# Recognition of a DUF736 Strand Surface by a Nanobody

A binding site built largely from β-strands presents unlike side chains at close quarters. On the DUF736 domain-containing protein from Rhodobacterales, the site considered here mixed methionine, alanine, proline and leucine with threonines and several carboxylates. The chemical problem was to bury nonpolar surface while compensating any polar groups that lost their water.

Target sequence: MIDGKLTRMDADDAFAGEIASMAFDFPFTMVPNAHKRKDSHPDYVIEALTPKNRAIRIGSAWAAQSRAGNDYFSLALNLQQGVVRANAVKDEETGEGEYRIIPLMPVAA

Starting binder, a 115-residue nanobody: QLQLVESGGGLVQAGGSMRLSCAASRNDLHYIGGWHRQAPGKQRELVAKILLLVTSYADSVKGRFTISRDNTKNTVYLQMNSLKVEDTAVYYCAAKDIRENESYWGQGTQVTVSS

In silico complex, binder last:
Amino acid sequence: MIDGKLTRMDADDAFAGEIASMAFDFPFTMVPNAHKRKDSHPDYVIEALTPKNRAIRIGSAWAAQSRAGNDYFSLALNLQQGVVRANAVKDEETGEGEYRIIPLMPVAA
Amino acid sequence: QLQLVESGGGLVQAGGSMRLSCAASRNDLHYIGGWHRQAPGKQRELVAKILLLVTSYADSVKGRFTISRDNTKNTVYLQMNSLKVEDTAVYYCAAKDIRENESYWGQGTQVTVSS
């Protein structure tokens, strides 16, 4: 089970996040991708700190819209156990700029 | 229960510098740290906030104030430079727990900038 939250930091397009499971538990940042050149490139870069406090890129995110027209973010995180795919969806109970992270379970081989 | 204790306030001359500290009772990196201030007769306003390496500042303090965090001491700092009389306020540290969407506040520390 993977659980997490994402929060907009301010009017800038930057986000603070956290993600946890029985195997990992860490905060991360999600900031606009300054190197985006194509529509297929991620909209955001996801970074976290190593144990020695060095910032590293651990993933990417794309702004997306559901078939019902709701905005969300599609996340891809490169973790030690593999790539984690998840959606950050609006958390209407906690107000604007708050999102819940919902893992996308891979199809078992 | 997170507890926050501010320190470092006081009286300073315009153009001077001061550093505020906010010590947290737990070592937890999942908190968005922040500083707010409330001047006499005004509403409390956000001054700065920080998570990991991402920071955000109110326009009125950009270039003069710097927020930072020392994760080994569970402490968030606000370095205030080039202070102006209009920076006079009670400064409150704040922490927002991303996991539970809860906010915690210190008791406040007075900063007075004299001309």
């Amino acid at each position: 089970m993977i659980d997490g939250k994402l929060t907009r930091m301010d009017a800038d397009d930057a986000f603070a996040g956290e993600i946890a499971s029985m195997a990992f538990d860490f905060p991360f940042t999600m900031v606009p991708n300054a190197h985006k050149r194509k529509d297929s490139h991620p909209d955001y870069v996801i970074e976290a700190l190593t144990p020695k406090n060095r910032a590293i890129r651990i993933g990417s995110a794309w702004a997306a819209q559901s078939r019902a027209g709701n905005d969300y973010f599609s996340l891809a995180l490169n973790l030690q156990q593999g790539v984690v795919r998840a959606n950050a969806v609006k958390d209407e109970e906690t107000g604007e700029g708050e999102y819940r992270i919902i893992p996308l379970m891979p199809v078992a081989a | 229960q997170l507890q926050l204790v501010e320190s470092g306030g006081g009286l300073v001359q315009a153009g001077g510098s001061m550093r505020l500290s906010c010590a947290a009772s737990r070592n937890d990196l999942h908190y968005i740290g922040g500083w707010h201030r409330q001047a006499p007769g005004k509403q409390r306003e956000l001054v700065a906030k920080i998570l990991l390496l991402v920071t955000s500042y109110a326009d009125s303090v950009k270039g003069r104030f710097t927020i930072s965090r020392d994760n080994t001491k569970n402490t968030v700092y606000l370095q205030m430079n080039s202070l102006k009389v209009e920076d006079t306020a009670v400064y409150y540290c704040a922490a927002k727990d991303i996991r539970e969407n809860e906010s915690y506040w210190g008791q406040g520390t007075q900063v007075t900038v004299s001309s």

Every structure and effect described here was computed rather than measured. Numbering runs sequentially along each chain and follows no antibody scheme. Each mutant was made from the current lead, initially the starting binder, and mutations were carried forward only where stated.

## 1. Ile98→Val

Ile98→Val weakened predicted binding to the target. The isoleucine, in CDR3, had rested against target Ala16 and Glu18. Valine is one carbon shorter, but the mutant could not be placed reliably, so its contacts offered no explanation.

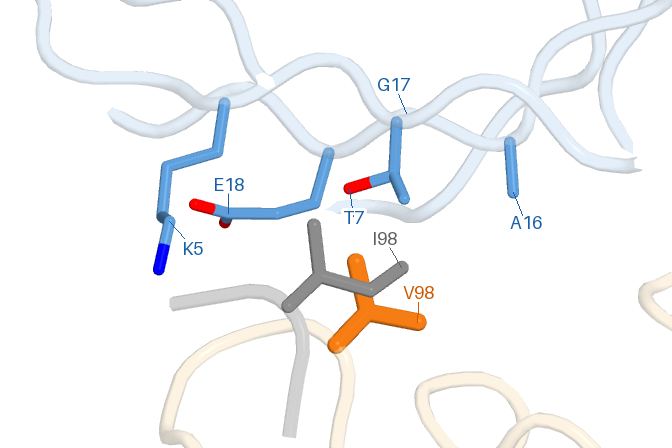
Ile98→Val near target Ala16, Gly17 and Glu18, with the old side chain gray, the new one orange and target residues blue. In every panel, a dashed line is a polar contact in that particular model; the discussion ignores those that don't recur across predictions.

## 2. Arg99→Tyr

Arg99→Tyr was judged destabilizing for the modelled complex. The CDR3 arginine had lain against target Glu18. Tyrosine replaced a flexible cation with a rigid ring that may have been harder to accommodate, although no dependable binding geometry emerged to show this.

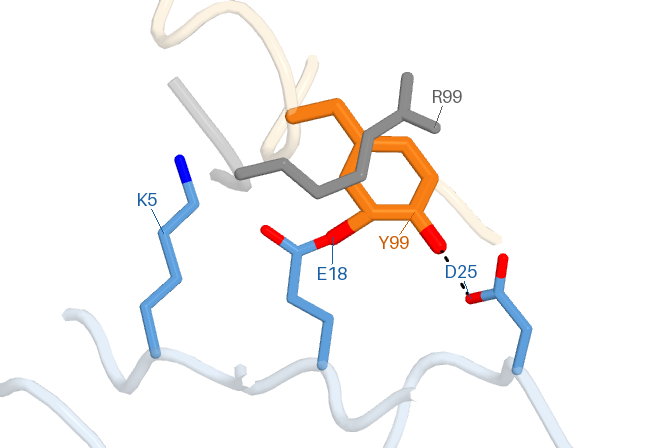
Arg99→Tyr near target Lys5, Glu18 and Asp25.

## 3. Leu51→Phe

Once Leu51→Phe was introduced, the nanobody became a much tighter predicted binder. In CDR2, leucine had reached only target Ala16, whereas phenylalanine spanned target Met9, Ala16, Pro27 and Thr29. The broad ring probably covered this largely nonpolar patch more completely, outweighing a lost contact between binder His30 and target Phe26. This mutant became the current lead.

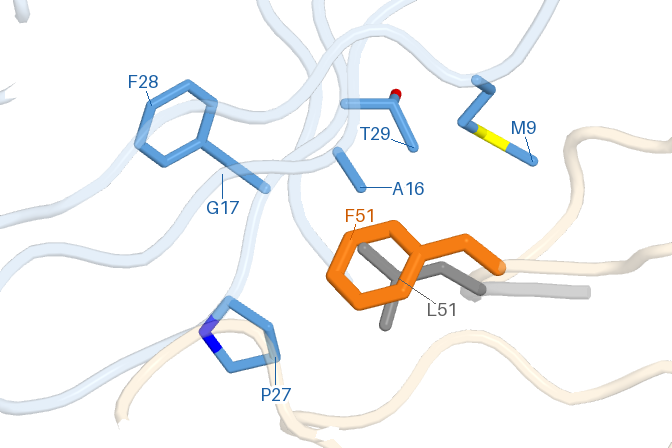
Leu51→Phe among target Met9, Ala16, Pro27 and Thr29.

## 4. Ile32→Ala + Phe51→Pro

For Ile32→Ala + Phe51→Pro, computed binding was sharply down. Binder Ile32, in CDR1, had shared target Met9 and Ala16 with the Phe51 ring, and the mutant found no credible placement. Both mutations removed nonpolar bulk, and proline may also have distorted CDR2, but their effects were not separated.

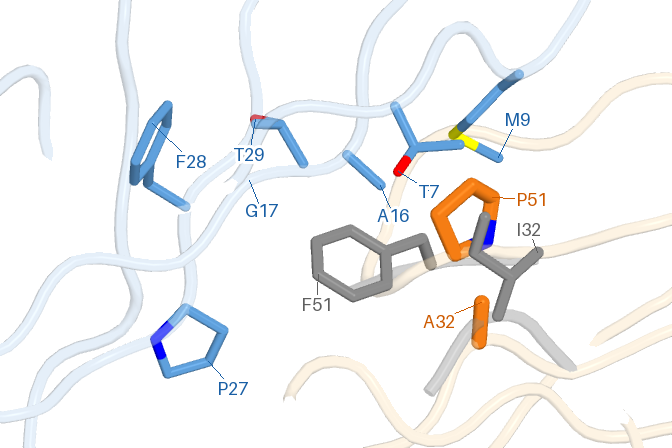
Ile32→Ala + Phe51→Pro laid onto the earlier design's pose, near target Met9, Ala16 and Pro27.

## 5. Leu52→Ile + Ser56→Pro

Introducing Leu52→Ile + Ser56→Pro gave much looser predicted binding. In CDR2, Leu52 had covered target Pro27, Phe28, Thr29 and Leu49. In a shifted complex, isoleucine left the first two for target Glu47, Ala48 and Ala55. Proline lost the hydrogen bond from binder Ser56 to target Asp10, and binder Ile32 and Phe51 left target Ala16. Either β-branching or a constrained backbone could have displaced the loop.

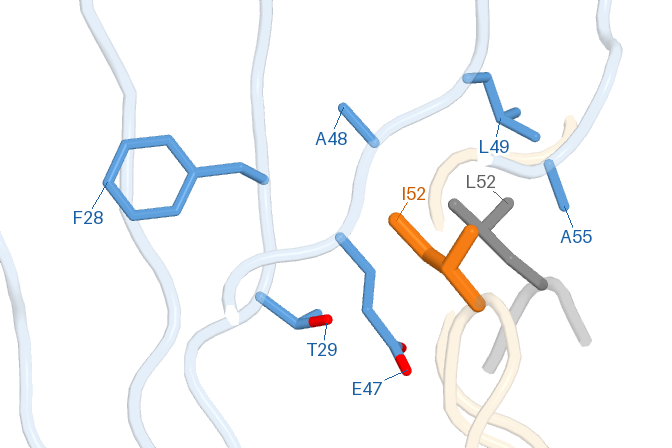
Leu52→Ile near target Thr29, Glu47 and Leu49, with the old binder laid onto the new pose.

## 6. Phe51→Met

Phe51→Met greatly weakened modelled binding. As the binder shifted, methionine kept target Met9 and reached Val31 but gave up Ala16, Pro27 and Thr29. A new salt bridge from binder Lys49 to target Asp12 did not compensate. Hydrophobicity alone was apparently insufficient here without the ring's shape.

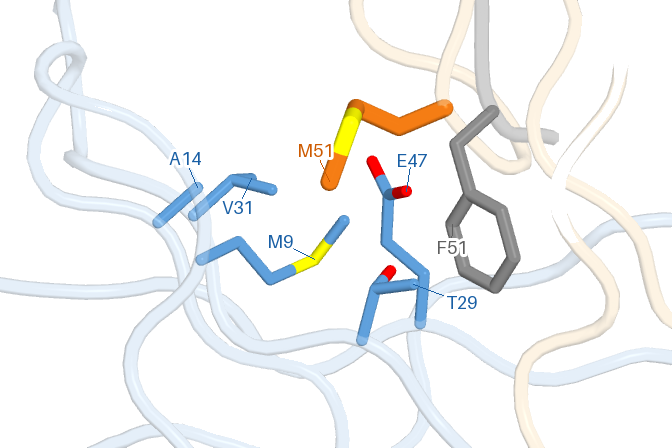
Phe51→Met near target Met9, Thr29 and Val31, with the old binder laid onto the new pose.

## 7. Ile98→Thr + Asn101→Glu

The computed verdict on Ile98→Thr + Asn101→Glu was destabilizing. Isoleucine had lain along target Ala16, Gly17 and Glu18, a surface that threonine only grazed. Binder Glu101 met target Thr94, but brought negative charge to a position that had bordered target Glu98. Poorer packing, repulsion or both may have contributed.

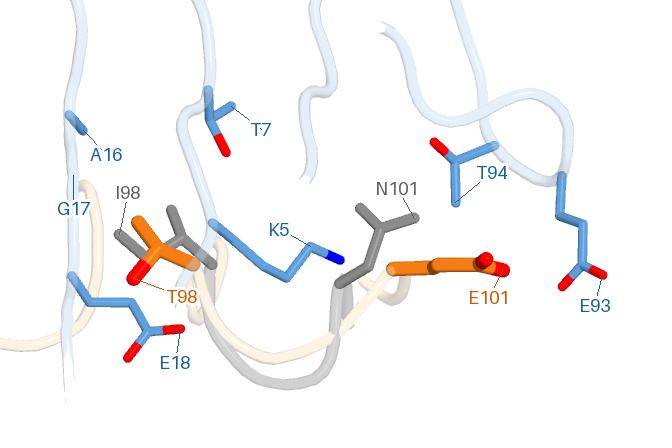
Ile98→Thr + Asn101→Glu with target Ala16, Glu18 and Thr94.

## 8. Ile98→Val + Glu100→Ser

With Ile98→Val + Glu100→Ser in place, the nanobody became a tighter predicted binder. The contacts did not explain why: valine retained only target Glu18, and neither residue at binder position 100 engaged the target consistently. Removing a negative charge near an acidic surface may have helped, since valine alone had been unfavorable, but that earlier comparison lacked Phe51. Both mutations entered the current lead.

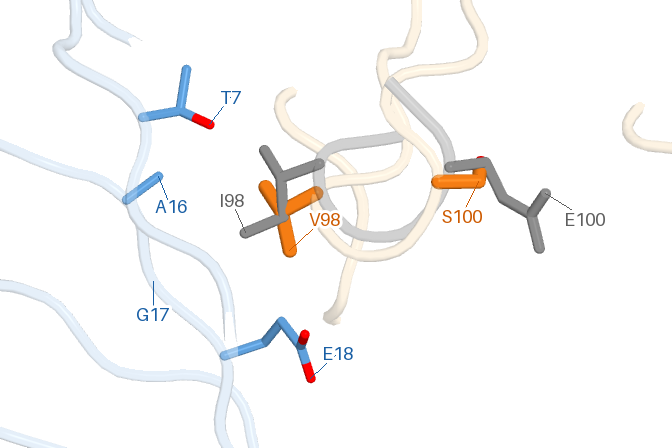
Ile98→Val + Glu100→Ser with target Ala16, Gly17 and Glu18.

## 9. Ile32→His + Val54→Arg

For Ile32→His + Val54→Arg, expected binding was down. Histidine merely brushed target Ala16, where isoleucine had rested. In CDR2, Val54 had covered target Met9, Thr29 and Val31; arginine kept the last, reached target Ala14 and paired with target Asp12. Meanwhile, binder Lys96 lost its salt bridge to target Glu98. The new ion pair apparently did not repay these losses.

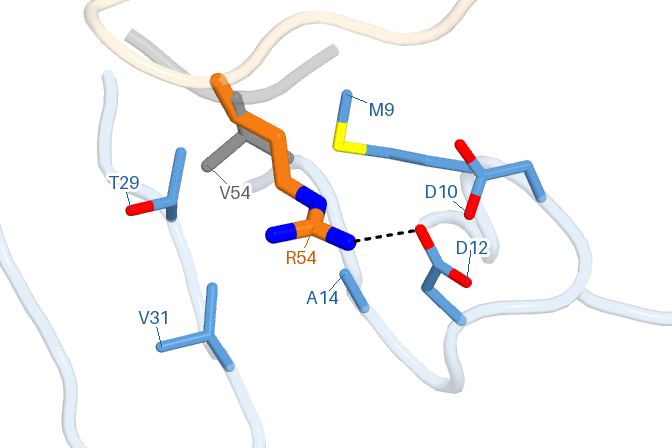
Val54→Arg near target Met9, Asp12, Ala14 and Val31.

## 10. Lys49→Asn + Phe51→Leu

Introducing Lys49→Asn + Phe51→Leu gave far looser computed binding, and no trustworthy arrangement of the complex. CDR2 lost both its aromatic ring and the charge that had paired with target Asp10. The earlier comparison of leucine with phenylalanine suggested that the ring mattered, while the lysine's share remained unknown.

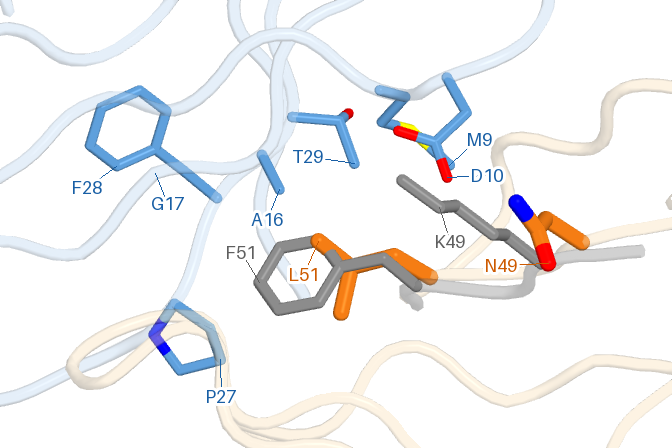
Lys49→Asn + Phe51→Leu near target Met9, Asp10, Ala16 and Pro27.

## 11. Phe51→Trp + Arg99→Asp

Phe51→Trp + Arg99→Asp weakened predicted binding. Tryptophan kept target Met9, Ala16 and Pro27 and hydrogen-bonded to the target's Phe28 backbone, but lost Thr29. Aspartate made a backbone hydrogen bond with target Lys5, yet placed its charge near target Glu18, and binder His30 lost its bond to target Asp25. Repulsion or the larger ring could have been responsible.

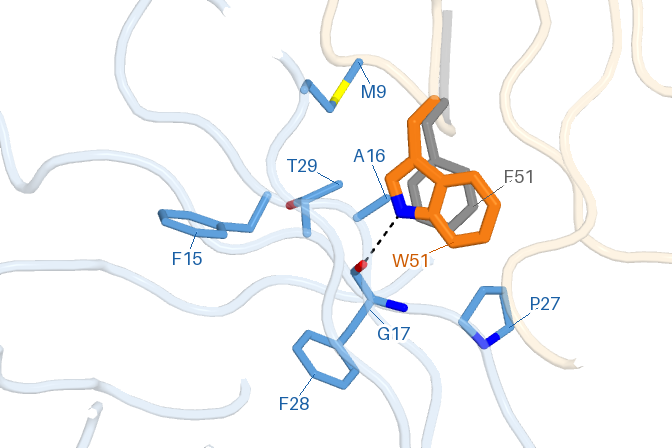
Phe51→Trp among target Met9, Ala16, Pro27 and Phe28.

## 12. Leu52→Thr + Arg99→Gln

Leu52→Thr + Arg99→Gln was judged strongly destabilizing for the modelled complex, which adopted a different orientation. Threonine hydrogen-bonded to target Thr29 and glutamine to target Glu18, the arginine's former neighbor. However, leucine's contacts with target Pro27, Phe28 and Leu49 disappeared. Hydrogen bonds must compete with water and were probably a poor exchange for that nonpolar burial.

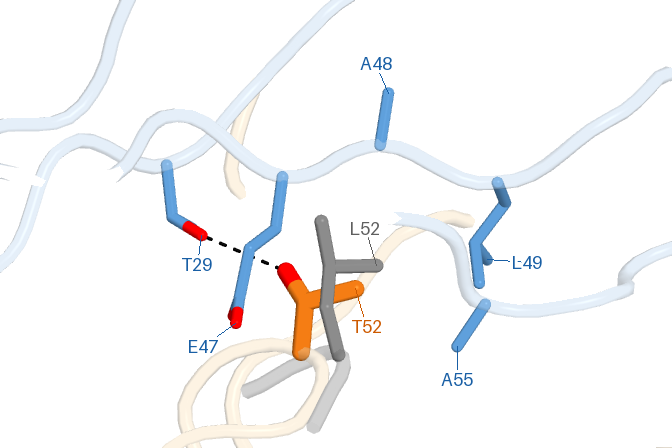
Leu52→Thr near target Thr29, Glu47 and Ala55, with the old binder laid onto the new pose.

## 13. Arg99→Gly

Once Arg99→Gly was introduced, predicted binding was neither appreciably tighter nor weaker. Glycine only skimmed target Glu18, while binder His30 switched its hydrogen bond from target Asp25 to Glu18. The arginine's contact therefore seemed dispensable or readily compensated. The current lead kept Arg99.

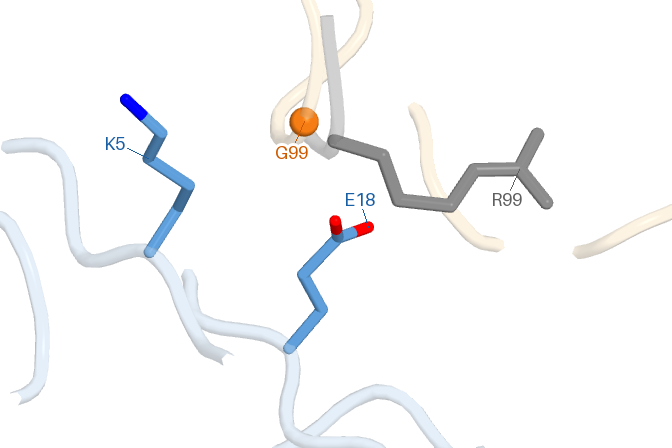
Arg99→Gly beside target Lys5 and Glu18.

## 14. His30→Tyr + Leu52→Lys

For His30→Tyr + Leu52→Lys, computed binding was down. In CDR1, tyrosine preserved histidine's partners, target Glu18, Asp25 and Pro27, and added hydrogen bonds to the target backbone at Asp25 and Phe26. Lysine kept leucine's contacts except target Phe28. Placing a charge at this nonpolar patch may have been costly, although the tyrosine could not be excluded as a cause.

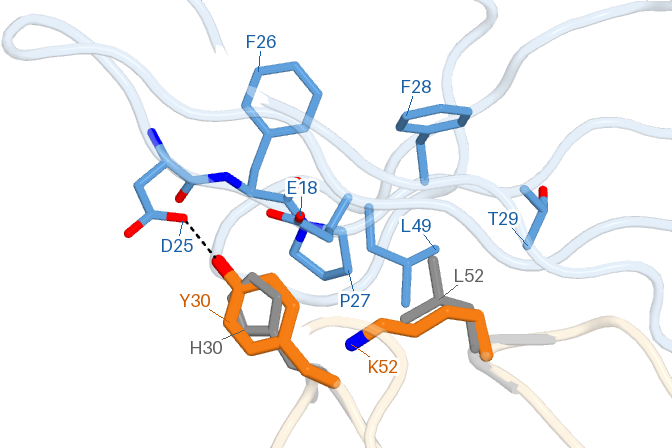
His30→Tyr + Leu52→Lys with target Asp25, Phe26, Pro27 and Leu49.

## 15. His30→Trp + Leu52→Trp

Introducing His30→Trp + Leu52→Trp gave much looser modelled binding. The indoles extended to target Phe26 and Ala48, respectively, but the hydrogen bond to target Asp25 vanished. Binder Phe51 also left target Pro27, and binder Leu53 left target Leu49, suggesting that the added bulk displaced its neighbors.

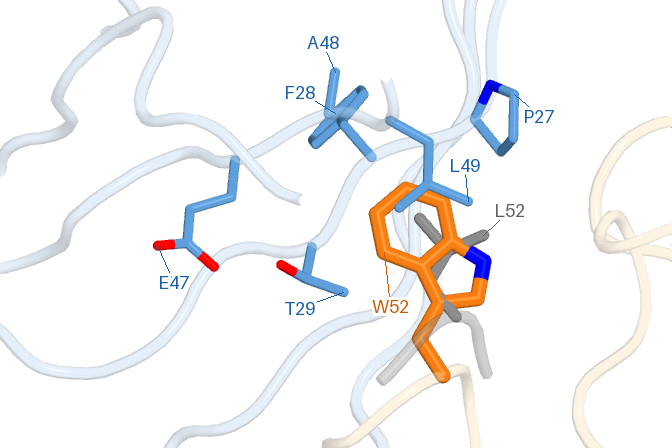
Leu52→Trp near target Pro27, Phe28, Ala48 and Leu49.

## 16. Val98→Trp + Asn101→Leu

Val98→Trp + Asn101→Leu greatly weakened predicted binding. Tryptophan met target Lys5 and Gly17 instead of Glu18, which binder Arg99 also left. Leucine lay against target Lys5 and could not reproduce asparagine's hydrogen bond to target Glu98. Together, these larger hydrophobes seemed ill suited to a charged part of the site.

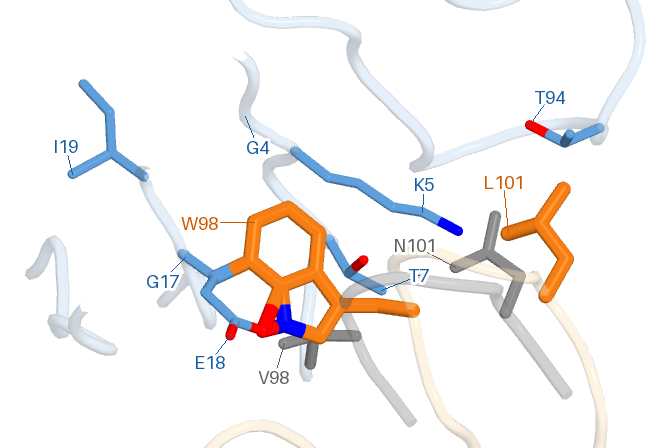
Val98→Trp + Asn101→Leu near target Lys5, Gly17 and Glu18.

## 17. Asp97→Arg

The computed verdict on Asp97→Arg was destabilizing. The CDR3 aspartate had lacked a persistent target partner, whereas arginine formed a salt bridge with target Glu18. Binder His30 moved its hydrogen bond from target Asp25 to Glu18, but that switch had been tolerated with Arg99→Gly. The contacts thus left the decline unexplained; an effect on loop conformation was one possibility.

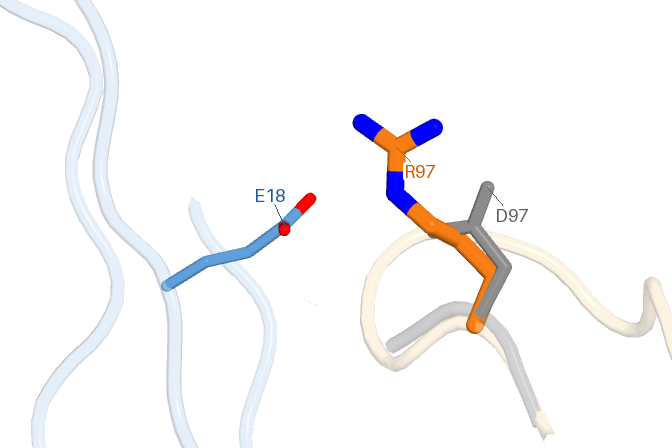
Asp97→Arg beside target Glu18.

## 18. Leu53→Val

With Leu53→Val in place, predicted affinity remained about the same. This CDR2 position traded contact with target Leu49 for target Ala55, apparently a comparable nonpolar interaction. The mutation was not carried forward.

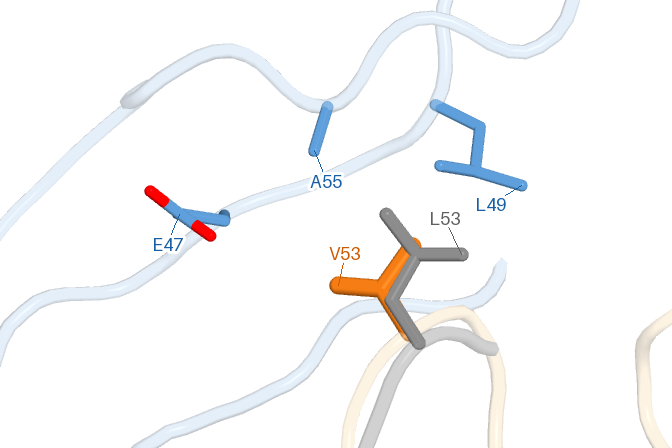
Leu53→Val near target Glu47, Leu49 and Ala55.

## The resulting design and the site's preferences

The best design was mutant 8, carrying Leu51→Phe + Ile98→Val + Glu100→Ser. It was predicted to bind far better than the starting nanobody, with a confidently modelled interface.

Final sequence: QLQLVESGGGLVQAGGSMRLSCAASRNDLHYIGGWHRQAPGKQRELVAKIFLLVTSYADSVKGRFTISRDNTKNTVYLQMNSLKVEDTAVYYCAAKDVRSNESYWGQGTQVTVSS

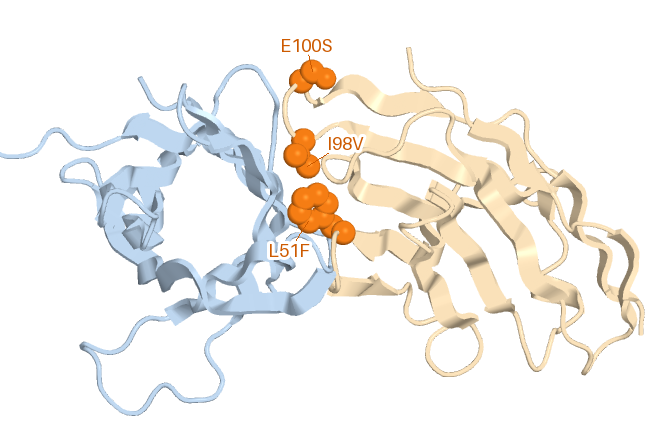
The whole final complex, with the target pale blue, the binder pale orange and side chains that differ from the start as orange spheres.

The predictions favored a nonpolar center supplied by CDR2. The clearest preference was for phenylalanine at binder position 51, spanning target Met9, Ala16, Pro27 and Thr29; leucine and methionine were much poorer. Around it, binder Leu52 covered target Pro27 through Thr29 and Leu49, while binder Val54 and Ile32 extended the nonpolar surface. Moderately sized aliphatic residues seemed preferable at these positions, although they were changed only in double mutants.

At the rim, the favored design paired binder His30 with target Asp25, binder Lys49 with target Asp10, and binder Lys96 and Asn101 with target Glu98, meeting carboxylates with cations or hydrogen-bond donors. It kept a compact aliphatic residue at binder position 98 and an uncharged one at 100. Binder positions 53 and 99 tolerated valine and glycine, respectively.

The predictions disfavored combinations that put proline into CDR2, polar or oversized residues at binder position 52, or bulky hydrophobes into CDR3. They also gave no automatic reward for extra salt bridges or hydrogen bonds, and favored keeping the phenylalanine and its aliphatic neighbors seated on the target's strands.